The binder covered a patch of helix and adjoining loop on an actinobacterial-type integration host factor from Trueperella, where hydrophobic side chains lay among charged ones. The structures and binding outcomes described here were all computed, and none was measured in an assay.

Target sequence, possibly one domain of the protein: MVLPHLTPEERQAALEKAAVARKKRAAIKADLKSGNKKLSEVLELAKEDAVLAKLKVTSLLQSLPGVGPAKCEAIMEDAKISPSRRLAGLGKHQAERLIKLFG

Starting nanobody (VHH): QVQLVESGGGLVQAGGSLRLSCAASRRNVVLLDMAWFRQAPGKEREFVAKIMWVGGTTTYGDSVKGRFTISRDKGKNTVYLQMDSLKPEDTAVYYCAALVLVVNGGSAYEYIYWGQGTQVTVSS

Structure prediction before any mutation:
Amino acid sequence: MVLPHLTPEERQAALEKAAVARKKRAAIKADLKSGNKKLSEVLELAKEDAVLAKLKVTSLLQSLPGVGPAKCEAIMEDAKISPSRRLAGLGKHQAERLIKLFG
Amino acid sequence: QVQLVESGGGLVQAGGSLRLSCAASRRNVVLLDMAWFRQAPGKEREFVAKIMWVGGTTTYGDSVKGRFTISRDKGKNTVYLQMDSLKPEDTAVYYCAALVLVVNGGSAYEYIYWGQGTQVTVSS
């Protein structure tokens, strides 16, 4: 496979898009940390937002107050969610379990 | 939120074996660890064994290491304590304990739940 070469303009646009995505992910995580948004609200937003849909479930959960890496691992196993799972890949019952726990 | 039901206690002669079971029923909590403690008359409660629910790592008290085995069945939410080579000094009430993650108001907290205990008596 030959990697496509990018013009300087195309490279800059890709970098800017990535920066916007990083800011959006950081903002949603901050909202969870502060309580400005519930987990259920973020899961709903992710249904219509490709940037949010690509977030790892582990990354989102660890933004919740009191949830560090060890607790996150326990939550993931309880809900039967693969450690690499992204929000787009959550099953209906898995999402329901997380919402029952966190609201 | 958590009920722990111990079973398997009883009277056994020294050198014998017993298997304790503790079934956990739980709602709106995440199980972190399960453990066995024991308390003999006039003594403080003593750690016996612990198993981490995720990963299955076990830890044992020095007085039981090599003789007792803790295990779990995730499908039944049950922890077991296989007690071999029992001694009169093992006579105690054995308590099942569960460390859980409780979520309240969007925040996660740890809680410890205790069973009612089951008597183990080892005769000479």

Residues were numbered sequentially along each chain, without an antibody numbering scheme. Each variant was made from the incumbent, the best design up to that point, and compared with it.

The S107R variant, edited in CDR3, was predicted to bind more tightly than the starting design. Serine had only grazed P65 in the target's loop, whereas arginine lay against it. The long aliphatic stem probably covered the proline ring better, and R107 was carried forward.

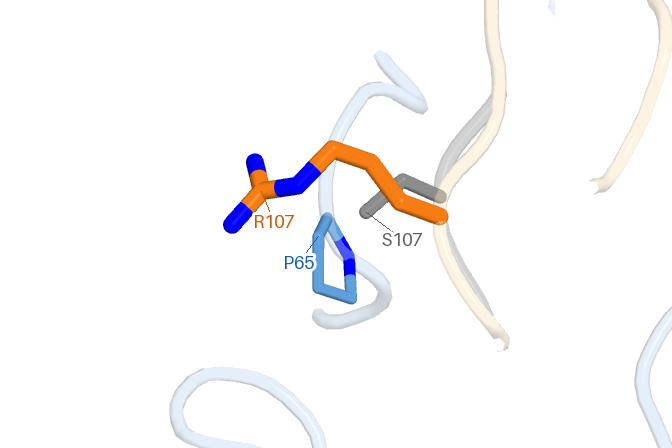
S107R beside target P65, with the old side chain gray, the new one orange and the target blue. Each close-up shows one of several predicted models, with close polar atoms joined by dashes; the discussion ignores those that don't recur across predictions.

E110D, also in CDR3, improved predicted affinity. Glutamate had both leaned on target K71 and formed a salt bridge with it, while the shorter aspartate kept only the bridge. The contacts did not explain the gain, but D110 joined the incumbent.

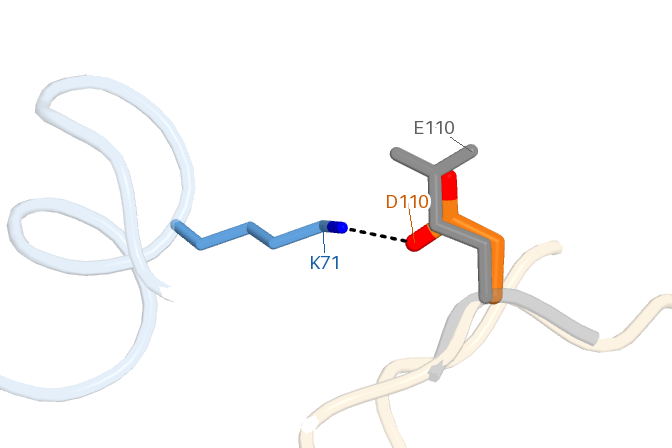
E110D with target K71.

With V30I+L101I in place, the binder was expected to bind better. In CDR1, I30 met the same target residues as valine had: A74, I75, D78 and L101. In CDR3, I101 stayed against target K71 and I75. Binder L32 and A108 gained contact with K71, while binder R26, N28 and V29 lost their respective interactions with target D78, K100 and R97. A closer hydrophobic fit may have outweighed those losses. Neither edit could be credited alone, and both were kept.

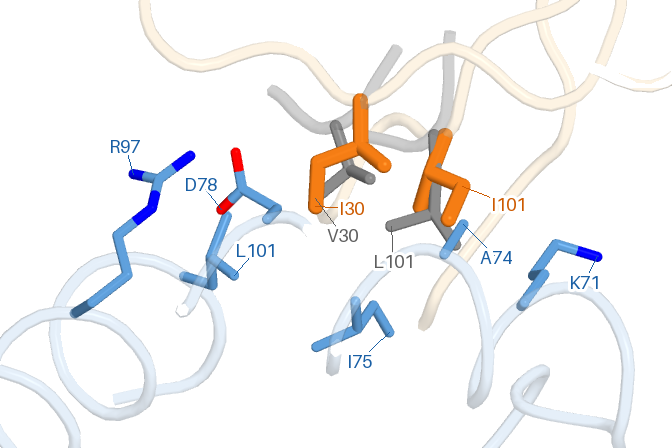
V30I+L101I among target K71, A74, I75, D78, R97 and L101.

The L31I+R107V variant was predicted to bind far less tightly than the incumbent. Binder L31, in CDR1, had only brushed target A74, and R107 had covered P65. The variant could not be placed reliably on the target, so its new contacts were unknown, and it was dropped.

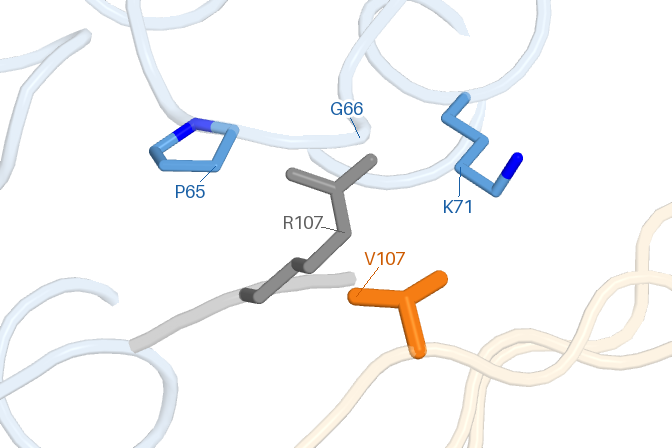
R107V laid onto the earlier design's pose, near target P65, G66 and K71.

L31H+R107T sharply weakened predicted affinity and was discarded. It put polar side chains at the same positions, facing target A74 and P65, and again no dependable binding pose emerged. Either edit could have been responsible.

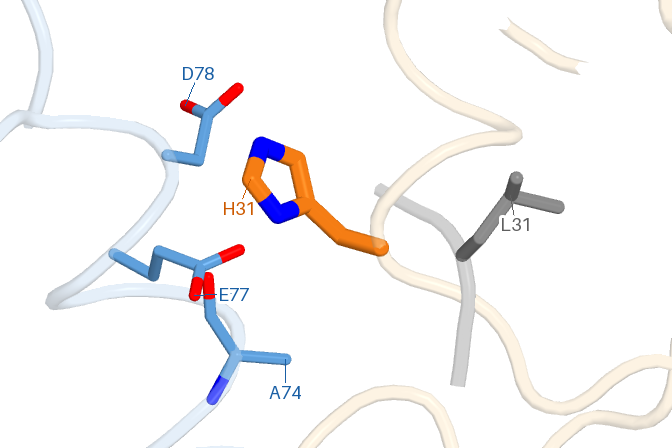
L31H laid onto the earlier design's pose, near target A74, E77 and D78.

With L31A+Y109P in place, the binder was modelled as binding much worse. The original residues had only skimmed target A74 and K71, respectively, yet the complex became uncertain. Alanine removed bulk and proline restricted the CDR3 backbone, so altered loop shapes were a possible cause. Neither edit was kept.

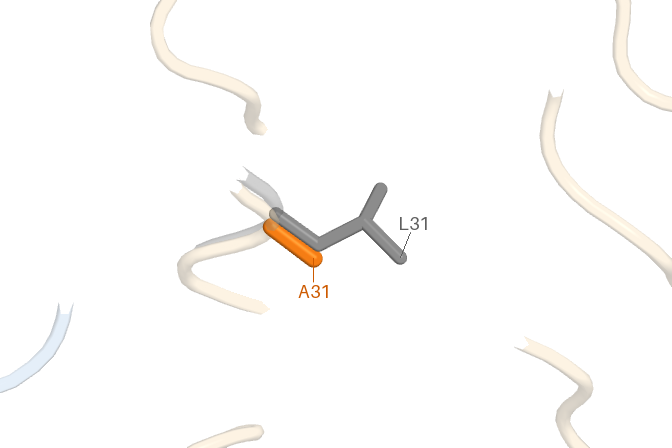
L31A, with no target residue close enough to be drawn.

The V54N variant, edited in CDR2, was predicted to bind far less tightly and was rejected. Valine had rested on target E73, A74 and E77, and with asparagine no convincing pose remained. Despite the nearby charges, this spot seemed to suit a nonpolar group lying over the alanine and the glutamate stems.

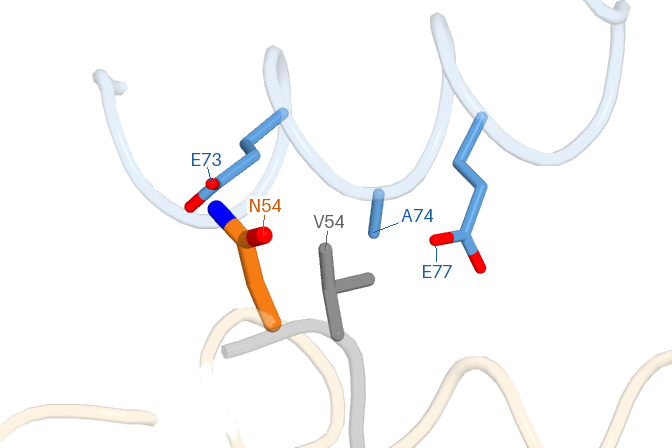
V54N laid onto the earlier design's pose, near target E73, A74 and E77.

L31T greatly reduced predicted affinity, left the binder's placement unresolved and was set aside. This single edit showed that replacing L31 could be enough for a large predicted loss. Since leucine hardly reached target A74, and every replacement variant had fared similarly, it may have served mainly to support CDR1's shape.

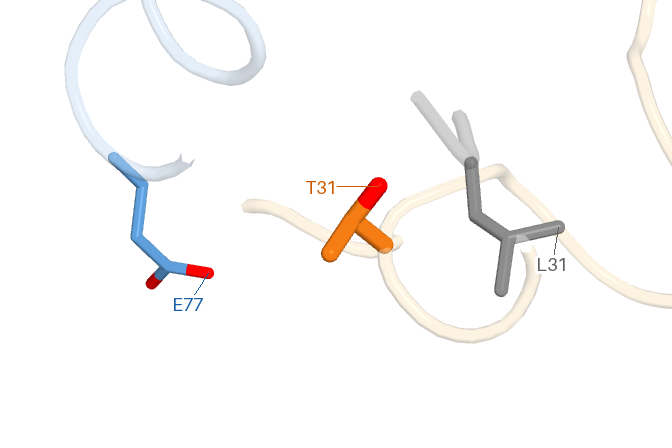
L31T laid onto the earlier design's pose, near target E77.

With G55K+V103F in place, the binder was expected to bind better. Glycine in CDR2 had made no lasting contact, whereas lysine lay along target E73 and formed a salt bridge with it. In CDR3, phenylalanine retained valine's contacts with target L101 and F102 and also reached I75. Charge pairing and fuller hydrophobic coverage were both plausible contributors, and the edits went forward together.

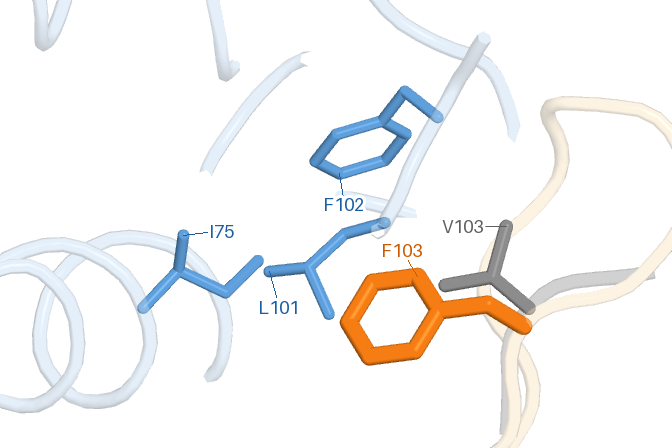
V103F against target I75, L101 and F102.

The N28R+D110S variant was predicted to bind more tightly. Asparagine in CDR1 had only grazed target R97. Arginine lay against it, despite their like charges, and formed a salt bridge with target D78. Serine at 110 exchanged the salt bridge to target K71 for a hydrogen bond. The D78 pairing may have driven the gain, although it was not isolated, and this variant became the incumbent.

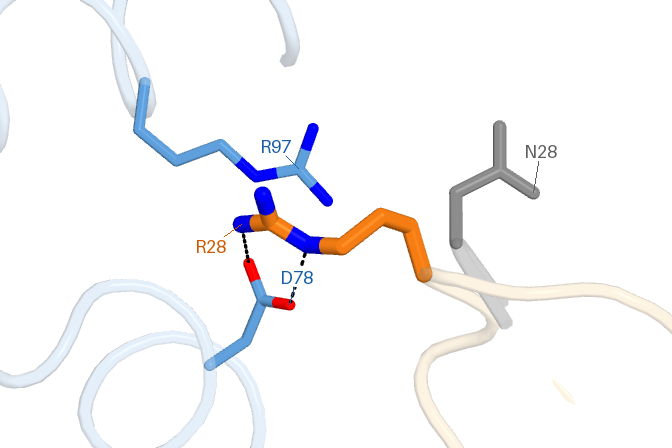
N28R with target D78 and R97.

I30V+R107Q sharply lowered predicted affinity. Valine kept isoleucine's target partners and also touched I75, and glutamine still lay on target P65. However, binder R28 left target D78 and R97 for K100, while binder A108 picked up target G66. The lost salt bridge may have mattered more than the added contacts. Both edits were dropped.

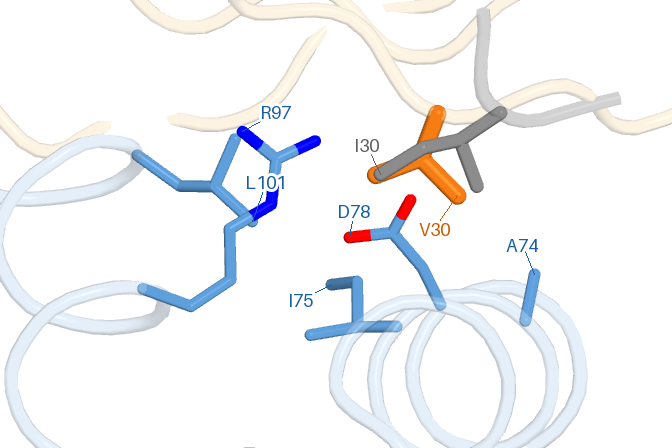
I30V among target A74, I75, D78, R97 and L101.

With G106M+R107V in place, the binder was modelled as binding much worse, with no trustworthy pose. Glycine in CDR3 had sat lightly beside target L64, P65 and F102. Methionine might have crowded that spot, or valine might have covered P65 less well than arginine. The incumbent stood.

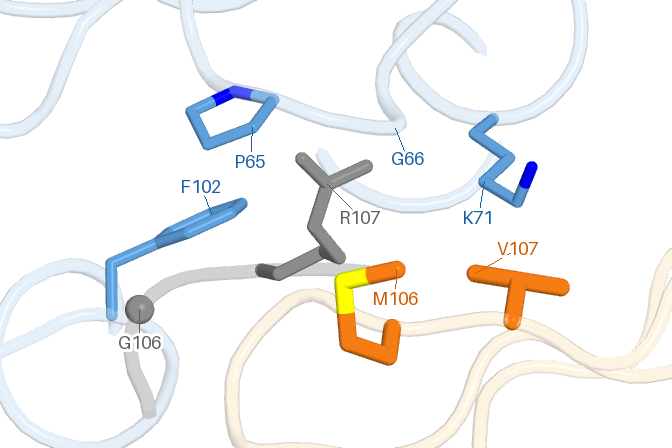
G106M+R107V laid onto the earlier design's pose, near target P65, G66, K71 and F102.

The R28N+I101L variant, which restored starting residues, was predicted to bind far less tightly. Asparagine lost the bridge to target D78 and scarcely reached R97. Leucine still met target K71 and I75, but binder A108 lost both its backbone hydrogen bond to target P65 and its contact with K71. Anchoring in both CDR1 and CDR3 appeared to suffer, and the reversions were discarded.

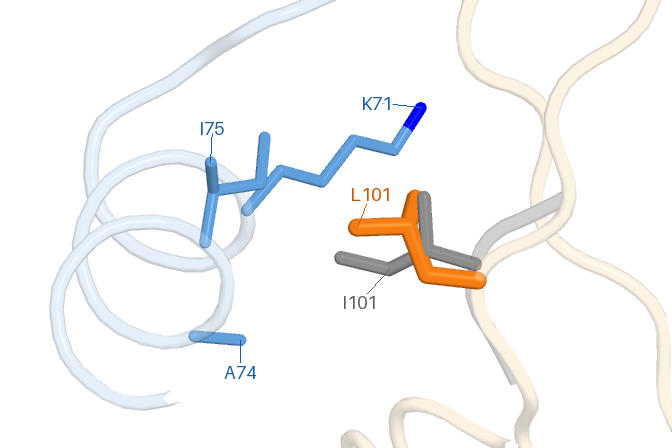
I101L beside target K71, A74 and I75.

I30V+Y109E weakened predicted affinity and was not kept. Glutamate, like tyrosine, only brushed target K71 and gained no salt bridge. Valine again added target I75, and binder R28 again left D78 and R97, this time hydrogen bonding to the backbone of target K100 and L101. That shift in both I30V variants suggested that isoleucine helped position R28.

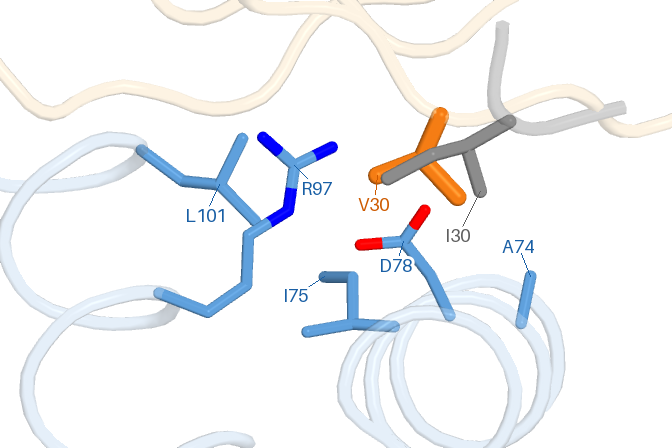
I30V near target A74, I75, D78, R97 and L101.

With F103E+S110A in place, the binder was expected to bind much worse. Glutamate gave up phenylalanine's contacts with target I75 and F102 and hardly touched L101. Alanine could not keep serine's hydrogen bond to target K71, and binder A108 moved from K71 to G66. A charge facing the hydrophobic patch was a likely cost, though the edits were not separated. Both were rejected.

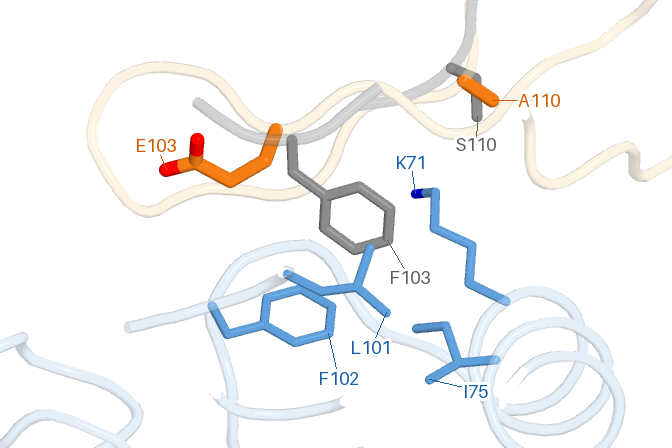
F103E+S110A with target K71, I75, L101 and F102.

The G106L variant was predicted to bind less tightly and was dropped. Leucine pressed against target L64 and F102, which glycine had only skimmed, so the added contacts did not explain the loss. Together with the methionine variant, this suggested that CDR3 needed glycine's small size or backbone freedom here.

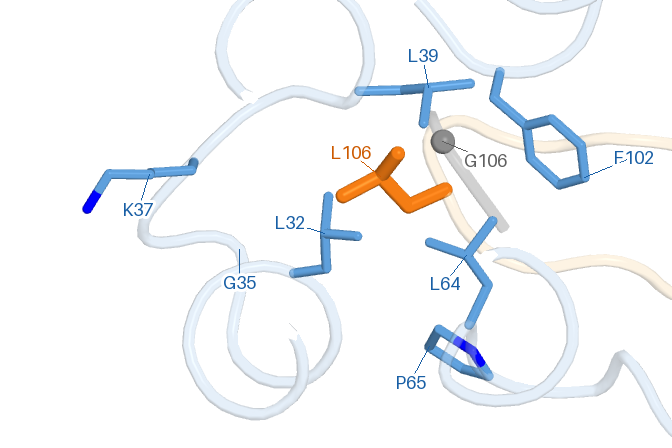
G106L with target residues including L64, P65 and F102.

L32D, in CDR1, greatly weakened predicted affinity and was discarded. Leucine had rested on target A70 and K71, and with aspartate the binder had no reliable placement. The lysine's nonpolar stem, rather than its charge, was probably what this position used.

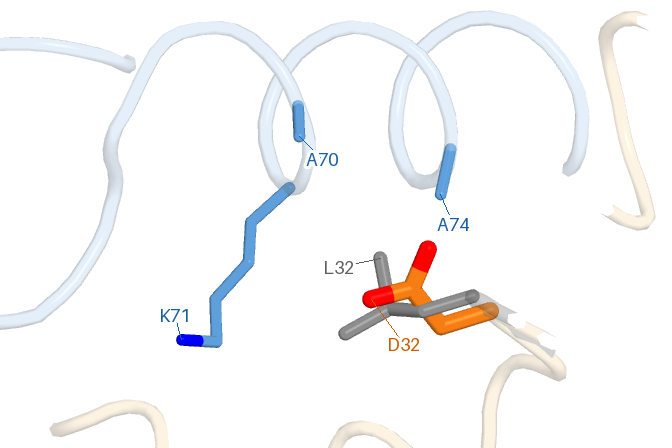
L32D near target A70, K71 and A74.

The best design overall was the incumbent established by N28R+D110S. It had a confidently modelled interface and was predicted to bind far better than the start, from which it differed by N28R+V30I+G55K+L101I+V103F+S107R+E110S.

Final sequence: QVQLVESGGGLVQAGGSLRLSCAASRRRVILLDMAWFRQAPGKEREFVAKIMWVKGTTTYGDSVKGRFTISRDKGKNTVYLQMDSLKPEDTAVYYCAALVIVFNGGRAYSYIYWGQGTQVTVSS

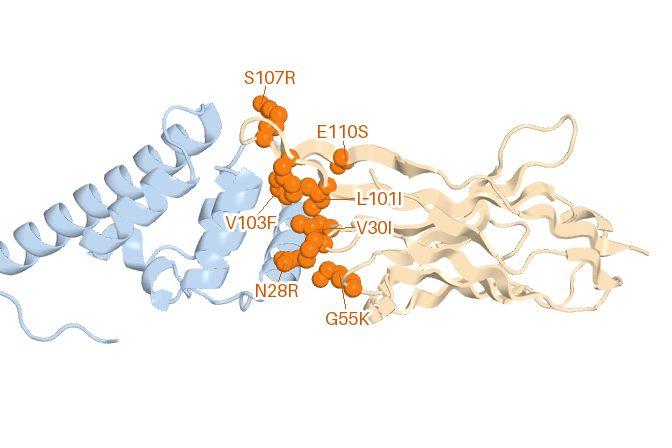
The final complex, with the target pale blue, the binder pale orange and side chains that differ from the start as orange spheres.

For this target, the predictions favored a hydrophobic center. Binder I30 covered target A74 and L101, binder I101 met K71 and I75, and aromatic F103 spanned target I75, L101 and F102. Nonpolar L32 and V54 on the binder covered the helix around target A70 and A74.

Around that center, the favored design paired positive side chains with the target's acids: binder R28 with D78, K55 with E73 and framework K74 with E77. At the target's loop, the binder's long R107 side chain and A108 backbone held P65. Target K71 accepted a small hydrogen-bonding partner at binder position 110, with no evident need for a negative charge.

The predictions argued against polar or charged replacements at binder positions 32, 54 and 103, bulk at 106, and replacing L31 despite its slight contact. They also disfavored variants that shortened I30 or replaced R107, although those edits were only tested alongside others.